# Mutating a nanobody against a sponge death domain-containing protein

Target, a death domain-containing protein from Amphimedon queenslandica: MASFGAISILYGRTLNIGDLDEVIALLERHNYSKASYNRLGLRLKISQNTLEKIKKDYREVDPCFTECLASWLRKADGVKKPTIGTLIAALRGIGENAVADGIDRERQ

Starting nanobody: QVQLVESGGGLVQAGGSLRLSCAASGSDISGYFVGWYRQAPGKQRELVAAIFPSGSLYYADSVKGRFTLSRDNAKNTVYLQMNSLKPEDTAVYYCNVIKDGSYWGQGTQVTVSS

Co-folded model of the target and the binder:
Amino acid sequence: MASFGAISILYGRTLNIGDLDEVIALLERHNYSKASYNRLGLRLKISQNTLEKIKKDYREVDPCFTECLASWLRKADGVKKPTIGTLIAALRGIGENAVADGIDRERQ
Amino acid sequence: QVQLVESGGGLVQAGGSLRLSCAASGSDISGYFVGWYRQAPGKQRELVAAIFPSGSLYYADSVKGRFTLSRDNAKNTVYLQMNSLKPEDTAVYYCNVIKDGSYWGQGTQVTVSS
């Protein structure tokens, strides 16, 4: 049986790097396509230079996706407040509305 | 699929040292996120040390200078050297790998007596 209700530990606060596994799990259970991590990263305010370095340094989507989210949670490139709200907005901005809706429903 | 087995926990006096091991099998974990989390009774799980795909290292402020994370790719194993242990370090320590999914070991108990 899949676990439910875990988003409450992420709600209403600034996220940090210790939340990485929960953020990844959240995206995965709502069927986020990891291949779009570059577009997601840009909407999360990670710079194009940082994303190009990530892409060049890894050959596989999974480590690129992980490093992109890790950069966001570590506030790279002047990211101010990583939050679930910011993540939802970024997902909608890249057209991942079903993923954003799923996460939004978990919030309440 | 990745299977993780933590070992190296135990009972130690304050000021002592332990080395935790996270041995991975099923697939190679080199180049992927590996994190050590800990959870004490009644508290939220806390990331204490991690190595990212980039090779960058993270340490929680509470363990900086005392804990050292290392990786032995030939053995498909990650180590957490814990020095100058304090009673506040008492917790179950879990290894987490993020590859094509998130994988967890069953944890190893660390108990630091004063």

The site was mostly helical and mixed hydrophobic and acidic residues. The binder's framework met target Ile17, Gly18, Asp21 and Glu22, while its CDR3 loop reached Leu20, Asp21 and Ile24. CDR1 and CDR2 mainly faced target residues from Tyr58 to Arg74. Numbering runs sequentially along each chain and follows no antibody scheme.

All structures and binding effects were computed, and none was tested experimentally. Each round was compared with the baseline, the best design up to that point.

## Round 1: S56D

Ser56, in the binder's CDR2, only grazed target Arg74. With S56D present, the binder's predicted hold on the target stayed about the same, and the baseline was kept. Asp56 formed a salt bridge with Arg74 but also lay near target Glu67, so attraction and repulsion may have cancelled.

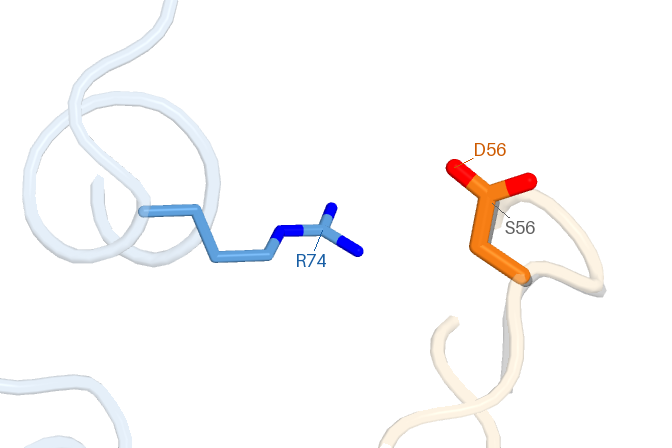
S56D beside target Arg74, with the old side chain in gray, the new one in orange and the target in blue. Dashes in these pictures mark polar contacts in a single prediction; only those that persist from model to model count as bonds in the text.

## Round 2: K99V

Lys99, in the binder's CDR3, made only marginal contact with target Lys34 and Asp62. In brief, the prediction for K99V was much worse. The model could no longer place the binder reliably, which the loss of such faint contacts did not explain.

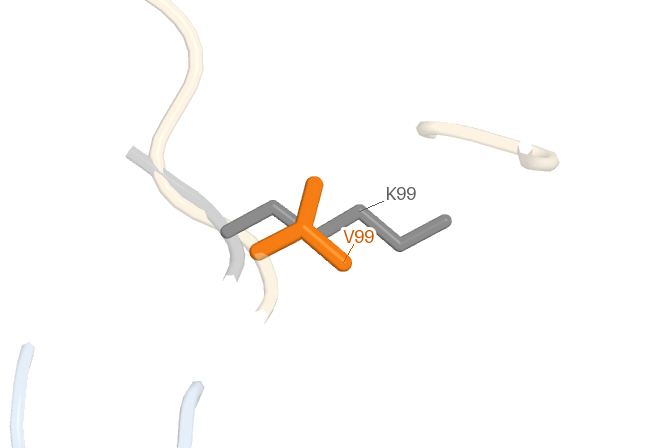
K99V, with no target residue near enough to be drawn.

## Round 3: S56P

S56P changed the binder's serine at the edge of target Arg74 to proline. What followed for predicted binding was severe impairment, with no dependable bound structure. Since aspartate had been tolerated here, proline's restricted backbone and missing amide hydrogen may have distorted CDR2.

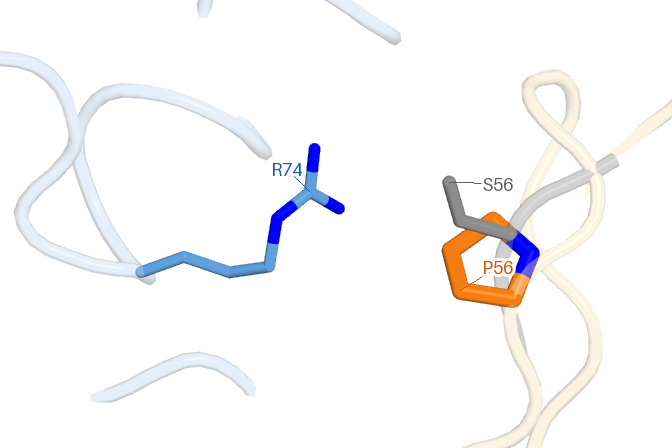
S56P beside target Arg74.

## Round 4: F52Y and G101S

Binder Phe52, in CDR2, rested against target Ile17, Ala70 and Arg74, while Gly101, in CDR3, brushed target Glu28. The model placed F52Y with G101S far below the baseline and found no convincing complex. A hydroxyl may have been costly in a largely nonpolar patch, or CDR3 may have needed glycine's flexibility. The effects could not be separated.

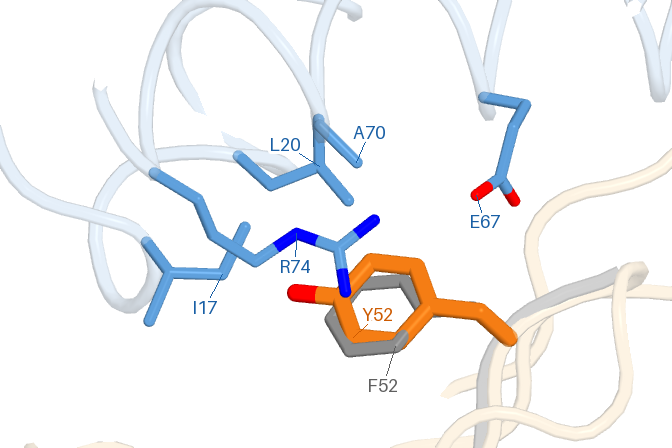
F52Y laid onto the earlier design's pose, with target Ile17, Leu20, Glu67, Ala70 and Arg74.

## Round 5: F52L

F52L replaced the same binder ring, against target Ile17, Ala70 and Arg74, with a smaller aliphatic side chain. In the model, it appeared to leave the nanobody better at binding, and this became the baseline.

Leu52 packed against target Glu67, Ala70 and Arg74, and binder Pro53 gained contact with Glu67. Leucine probably kept the position hydrophobic while letting the loop settle more comfortably against the helix.

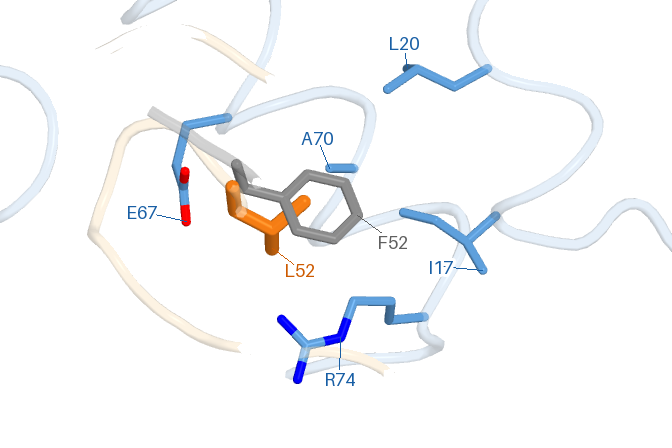
F52L among target Ile17, Leu20, Glu67, Ala70 and Arg74.

## Round 6: S54M and S102Y

Binder Ser54, in CDR2, made backbone hydrogen bonds to target Tyr58 and Glu67 and also bonded to Glu67 through its hydroxyl. Ser102, in CDR3, scarcely reached target Asp21. With S54M and S102Y present, the binder's hold was predicted to loosen greatly.

Met54 kept the backbone bonds and lay against target Lys53, Ile54, Tyr58 and Glu67. Tyr102 covered target Asp21, Ile24, Ala25 and Glu28 and added hydrogen bonds, while binder Tyr37 gained a bond to Asp21. More contacts thus did not guarantee a better design. Losing the Ser54 hydroxyl may have mattered, but neither mutation was tried alone.

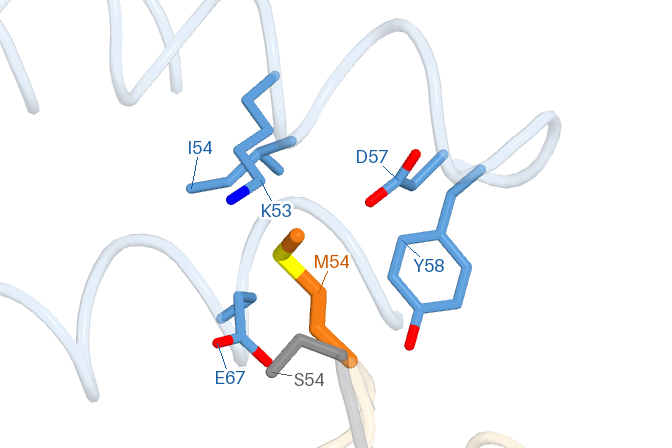
S54M with target Lys53, Ile54, Asp57, Tyr58 and Glu67.

## Round 7: L52N

Binder Leu52 lay against target Glu67, Ala70 and Arg74. Summed up, the computed result of L52N was far worse, and the binder's placement became uncertain. Asparagine is close to leucine in size but polar, which suggested that this position needed hydrophobic character.

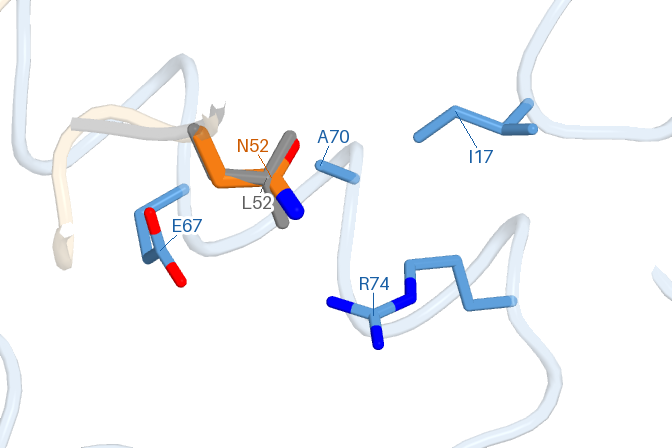
L52N laid onto the earlier design's pose, with target Ile17, Glu67, Ala70 and Arg74.

## Round 8: P53I

P53I changed a binder CDR2 proline that touched target Tyr58, Pro63, Thr66 and Glu67 and made a backbone hydrogen bond to that tyrosine. A large loss of predicted binding followed, and no reliable complex emerged. Isoleucine may have been too bulky for this closely surrounded position.

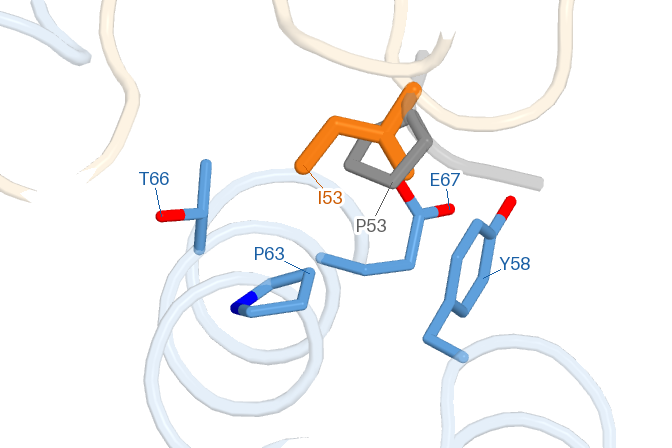
P53I with target Tyr58, Pro63, Thr66 and Glu67.

## Round 9: Y32N and L52N

Binder Tyr32, in CDR1, hydrogen-bonded to target Glu60 and leaned on Pro63, while binder Leu52 met target Glu67, Ala70 and Arg74. The prediction put Y32N with L52N far below the baseline, without a settled binding position. L52N had done that alone, so the round said little about Y32N.

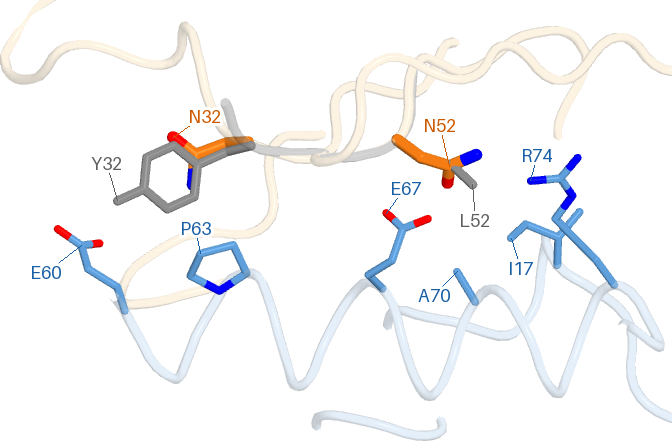
L52N and Y32N laid onto the earlier design's pose, with target Ile17, Glu60, Pro63, Glu67, Ala70 and Arg74.

## Round 10: Y58W and S102L

The binder's own Tyr58, in CDR2, packed against target Ile17, and its Ser102 skimmed target Asp21. In the model, Y58W with S102L appeared to improve binding, and both joined F52L in the baseline.

Trp58 stayed on Ile17, while Leu102 spread across target Asp21, Ile24 and Ala25. Binder Tyr37 traded its contacts with target Gly18 for a hydrogen bond to Asp21, and Leu52 lost touch with target Glu67. Greater burial of nonpolar surface was a plausible cause, though neither mutation could be credited separately.

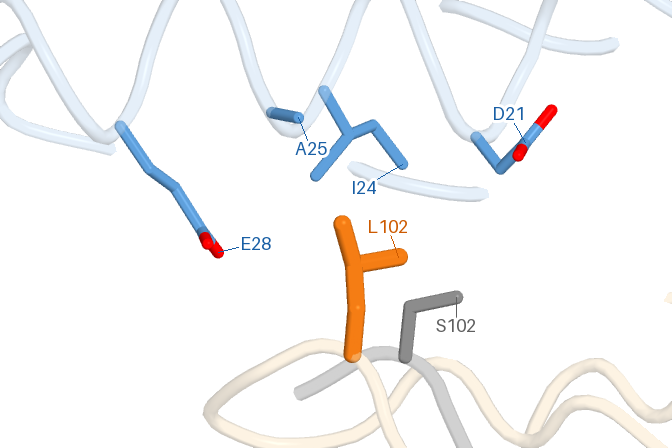
S102L with target Asp21, Ile24, Ala25 and Glu28.

## Round 11: S54D

Binder Ser54 still hydrogen-bonded to target Tyr58 and Glu67. Once S54D was present, the modelled hold loosened sharply. The nanobody took a different pose, in which Asp54 had no consistent partner on the target. A carboxylate next to Glu67 had probably replaced a hydrogen bond with repulsion.

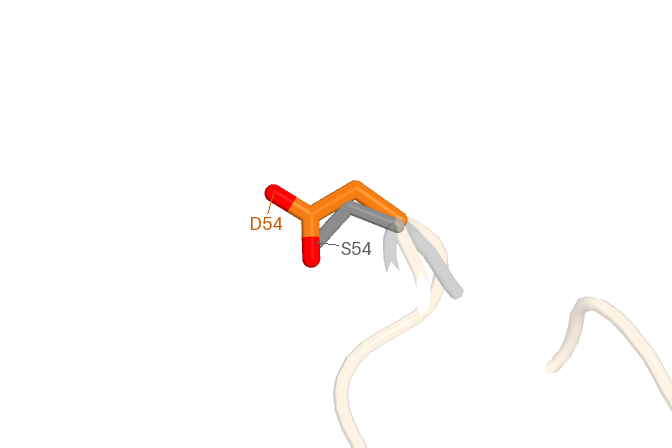
S54D, with the old binder laid onto the new pose and no target residue near enough to be drawn.

## Round 12: S54Y

S54Y put a large, uncharged ring at the same binder position, beside target Tyr58 and Glu67. In a word, the prediction was worse. Tyr54 packed against target Asp57, Tyr58 and Glu67 and kept the backbone bond to Tyr58, but lost the hydrogen bonds to Glu67. The added packing apparently did not make up for the fit of a small polar residue.

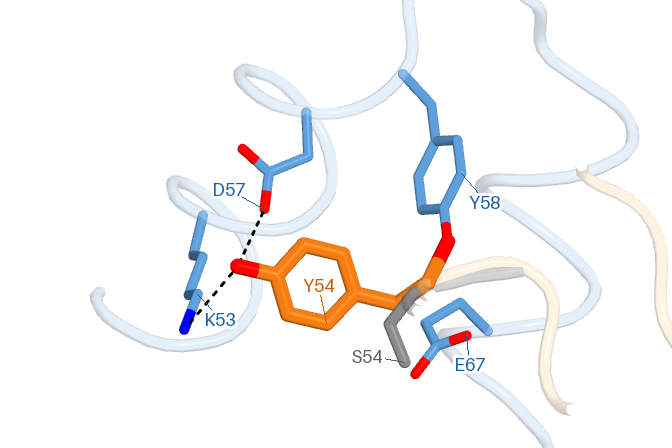
S54Y with target Lys53, Asp57, Tyr58 and Glu67.

## Round 13: F33L

F33L changed a binder CDR1 ring that sat on target Leu20 and Thr66. The computed consequence was severe impairment, with no trustworthy bound arrangement. Leucine may have been unable to fill the ring's space. The substitution that helped at position 52 did not carry over to different surroundings.

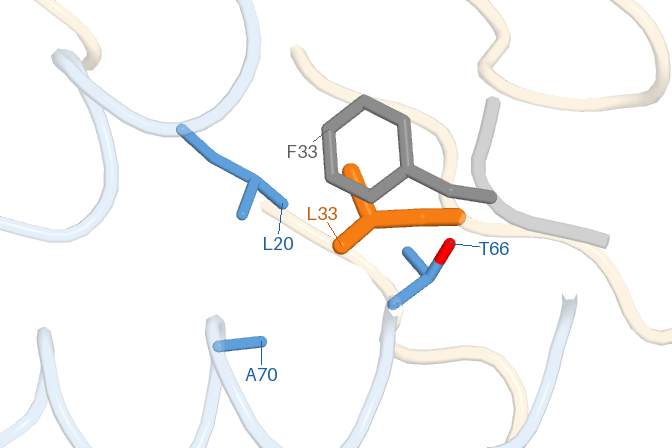
F33L with target Leu20, Thr66 and Ala70.

## Round 14: G31V and Y32I

In the binder's CDR1, Gly31 grazed target Pro63, while Tyr32 rested on that proline and bonded to target Glu60. The model ranked G31V with Y32I far below the baseline.

Val31 remained marginal, and Ile32 made no lasting contact. Binder Leu52 lost target Ala70, Pro53 lost Pro63, and Ser54 lost its side-chain bond to Glu67, although binder Arg45 gained target Phe4. Removing Tyr32 may have unsettled neighboring CDR2, but replacing the glycine could also have contributed.

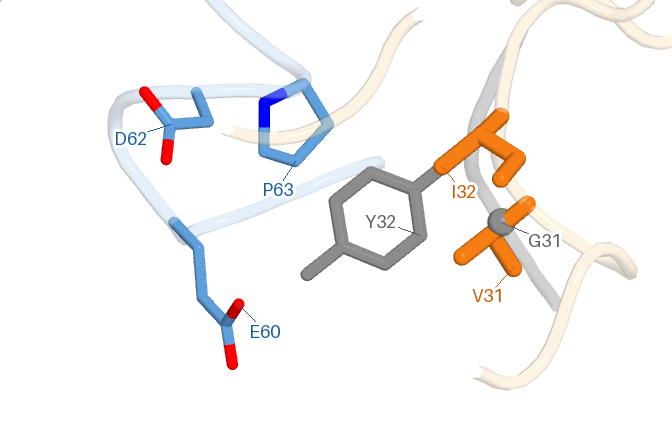
Y32I and G31V with target Glu60, Asp62 and Pro63.

## Round 15: D100R

Binder Asp100, in CDR3, lay at the fringe of target Glu28, Lys34 and Asp62. In the model, D100R left binding about level, so it was not carried forward. Arg100 formed a salt bridge with target Glu60 and met Asp62 through packing and a backbone hydrogen bond. The cost of desolvating and ordering a long charged side chain may have offset these gains.

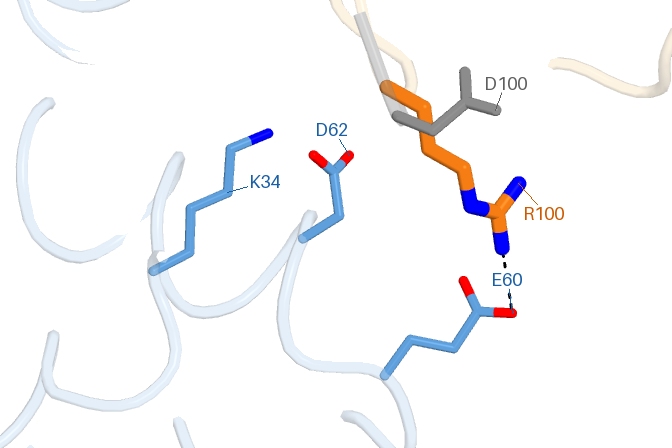
D100R with target Lys34, Glu60 and Asp62.

## Round 16: Y32H and D100G

Binder Tyr32 engaged target Glu60 and Pro63, whereas Asp100 only brushed target Glu28, Lys34 and Asp62. With Y32H and D100G present, the hold was predicted to loosen.

His32 kept the Pro63 contact but not the Glu60 bond, and Gly100 made a backbone hydrogen bond to Asp62. Histidine was perhaps too short to reach the glutamate, although extra flexibility in CDR3 could not be ruled out.

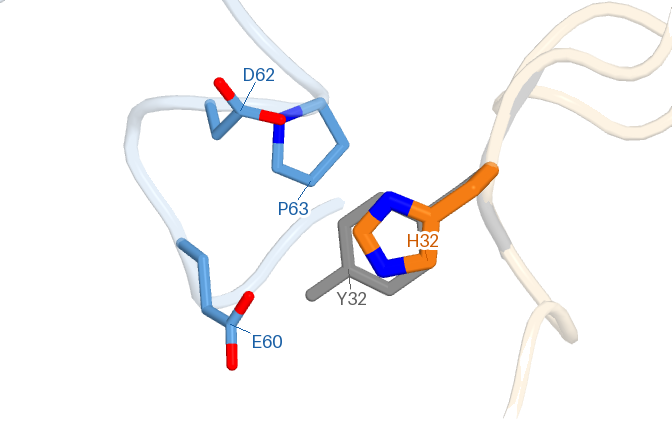
Y32H with target Glu60, Asp62 and Pro63.

## Round 17: L52F and G101E

Binder Leu52 now touched target Ala70 and Arg74, and Gly101 lay just within reach of target Glu28. In short, L52F with G101E was predicted to be far worse, and no well-defined complex resulted.

Phe52 had allowed a bound pose in the starting design, so suspicion fell on Glu101, which removed a glycine and brought negative charge toward Glu28. Undoing the favorable F52L probably added to the loss.

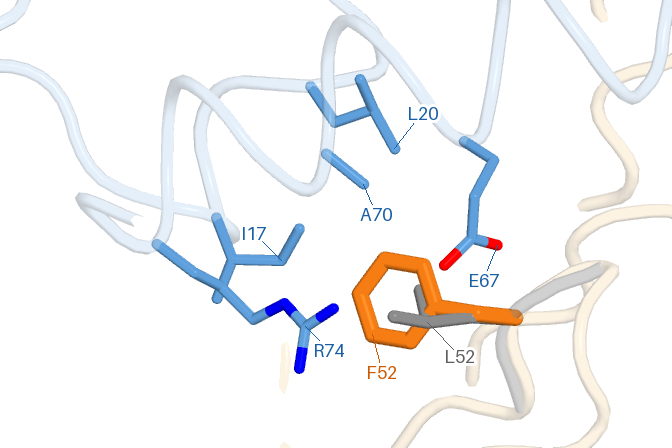
L52F laid onto the earlier design's pose, with target Ile17, Leu20, Glu67, Ala70 and Arg74.

## Round 18: K99I

K99I changed the binder lysine that skirted target Lys34 and Asp62. What followed was a steep fall in predicted binding, again without a credible placement. As with valine, the contacts offered no explanation. Both replacements were hydrophobic and β-branched, and may have disturbed the shape of CDR3.

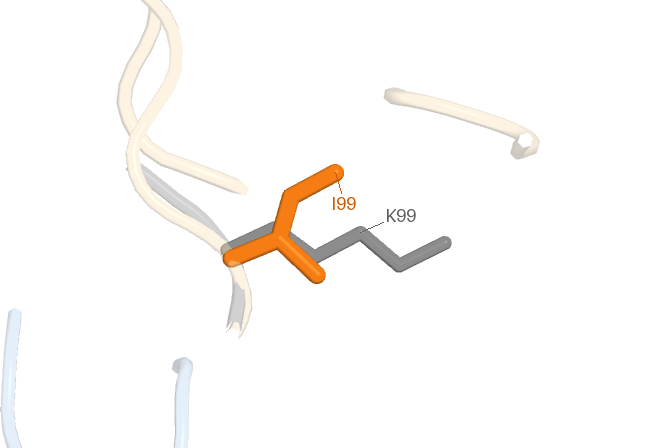
K99I laid onto the earlier design's pose, with no target residue near enough to be drawn.

## Round 19: P53V

Binder Pro53 sat among target Tyr58, Pro63, Thr66 and Glu67, with a backbone bond to the tyrosine. The prediction placed P53V above the baseline, and it was kept.

Val53 retained those packing partners without the backbone bond. Binder Ser54 also lost its backbone bonds, and Leu52 lost target Ala70, so the contacts alone did not explain the gain. Valine, close to proline in size, may have fitted where the longer isoleucine could not.

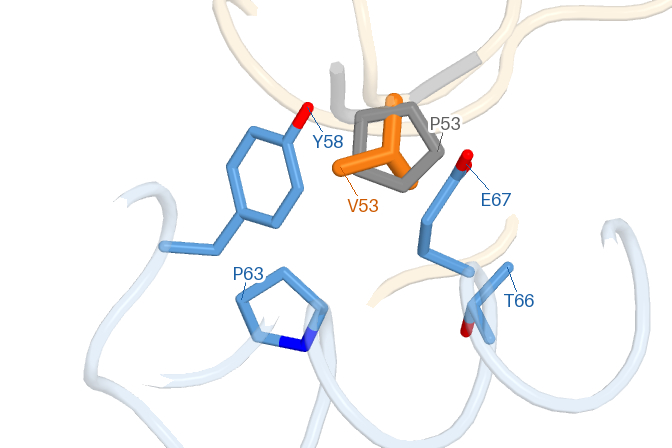
P53V with target Tyr58, Pro63, Thr66 and Glu67.

## The final design and what the target wanted

The best design combined F52L, P53V, Y58W and S102L. It was predicted to bind far better than the starting nanobody, and its interface was modelled with confidence.

Final nanobody: QVQLVESGGGLVQAGGSLRLSCAASGSDISGYFVGWYRQAPGKQRELVAAILVSGSLWYADSVKGRFTLSRDNAKNTVYLQMNSLKPEDTAVYYCNVIKDGLYWGQGTQVTVSS

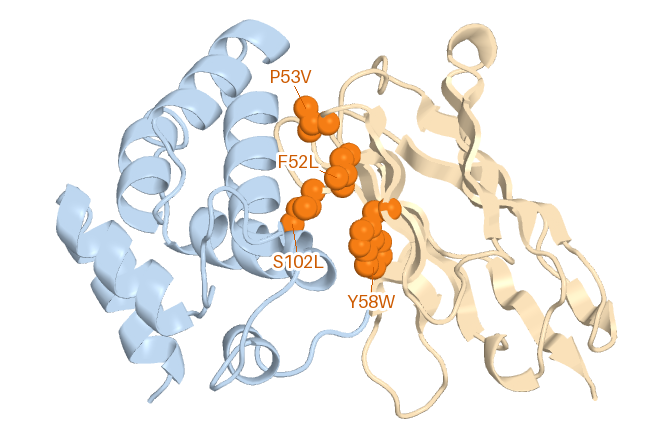
The final complex, with the target in pale blue, the binder in pale orange and the side chains that differ from the start as orange spheres.

The predictions favored hydrophobic cover for the target helix running through Ile17, Leu20, Ile24 and Ala25. Binder Leu47, Leu52 and Trp58 met Ile17, Phe33 and Ile98 met Leu20, and Leu102 met Ile24 and Ala25. Nearby, binder Arg45 formed salt bridges with target Asp21 and Glu22, while Tyr37 and Trp104 also engaged Asp21. The framework contacts and Ile98 were never mutated, so their importance was inferred from structure alone.

Elsewhere on the binder, the predictions favored leucine at 52, a compact valine at 53, a small serine at 54 and an aromatic ring at 33. Tyrosine at 32 seemed best suited to span target Glu60 and Pro63.

They disfavored a polar residue at binder position 52, isoleucine at 53, negative charge or bulk at 54, proline at 56 and β-branched hydrophobic residues at 99. Replacing Gly101 also looked risky, though it was only tried alongside other mutations. New salt bridges at the rim brought no predicted gain, whereas every improvement came with hydrophobic side chains that appeared to suit the available space.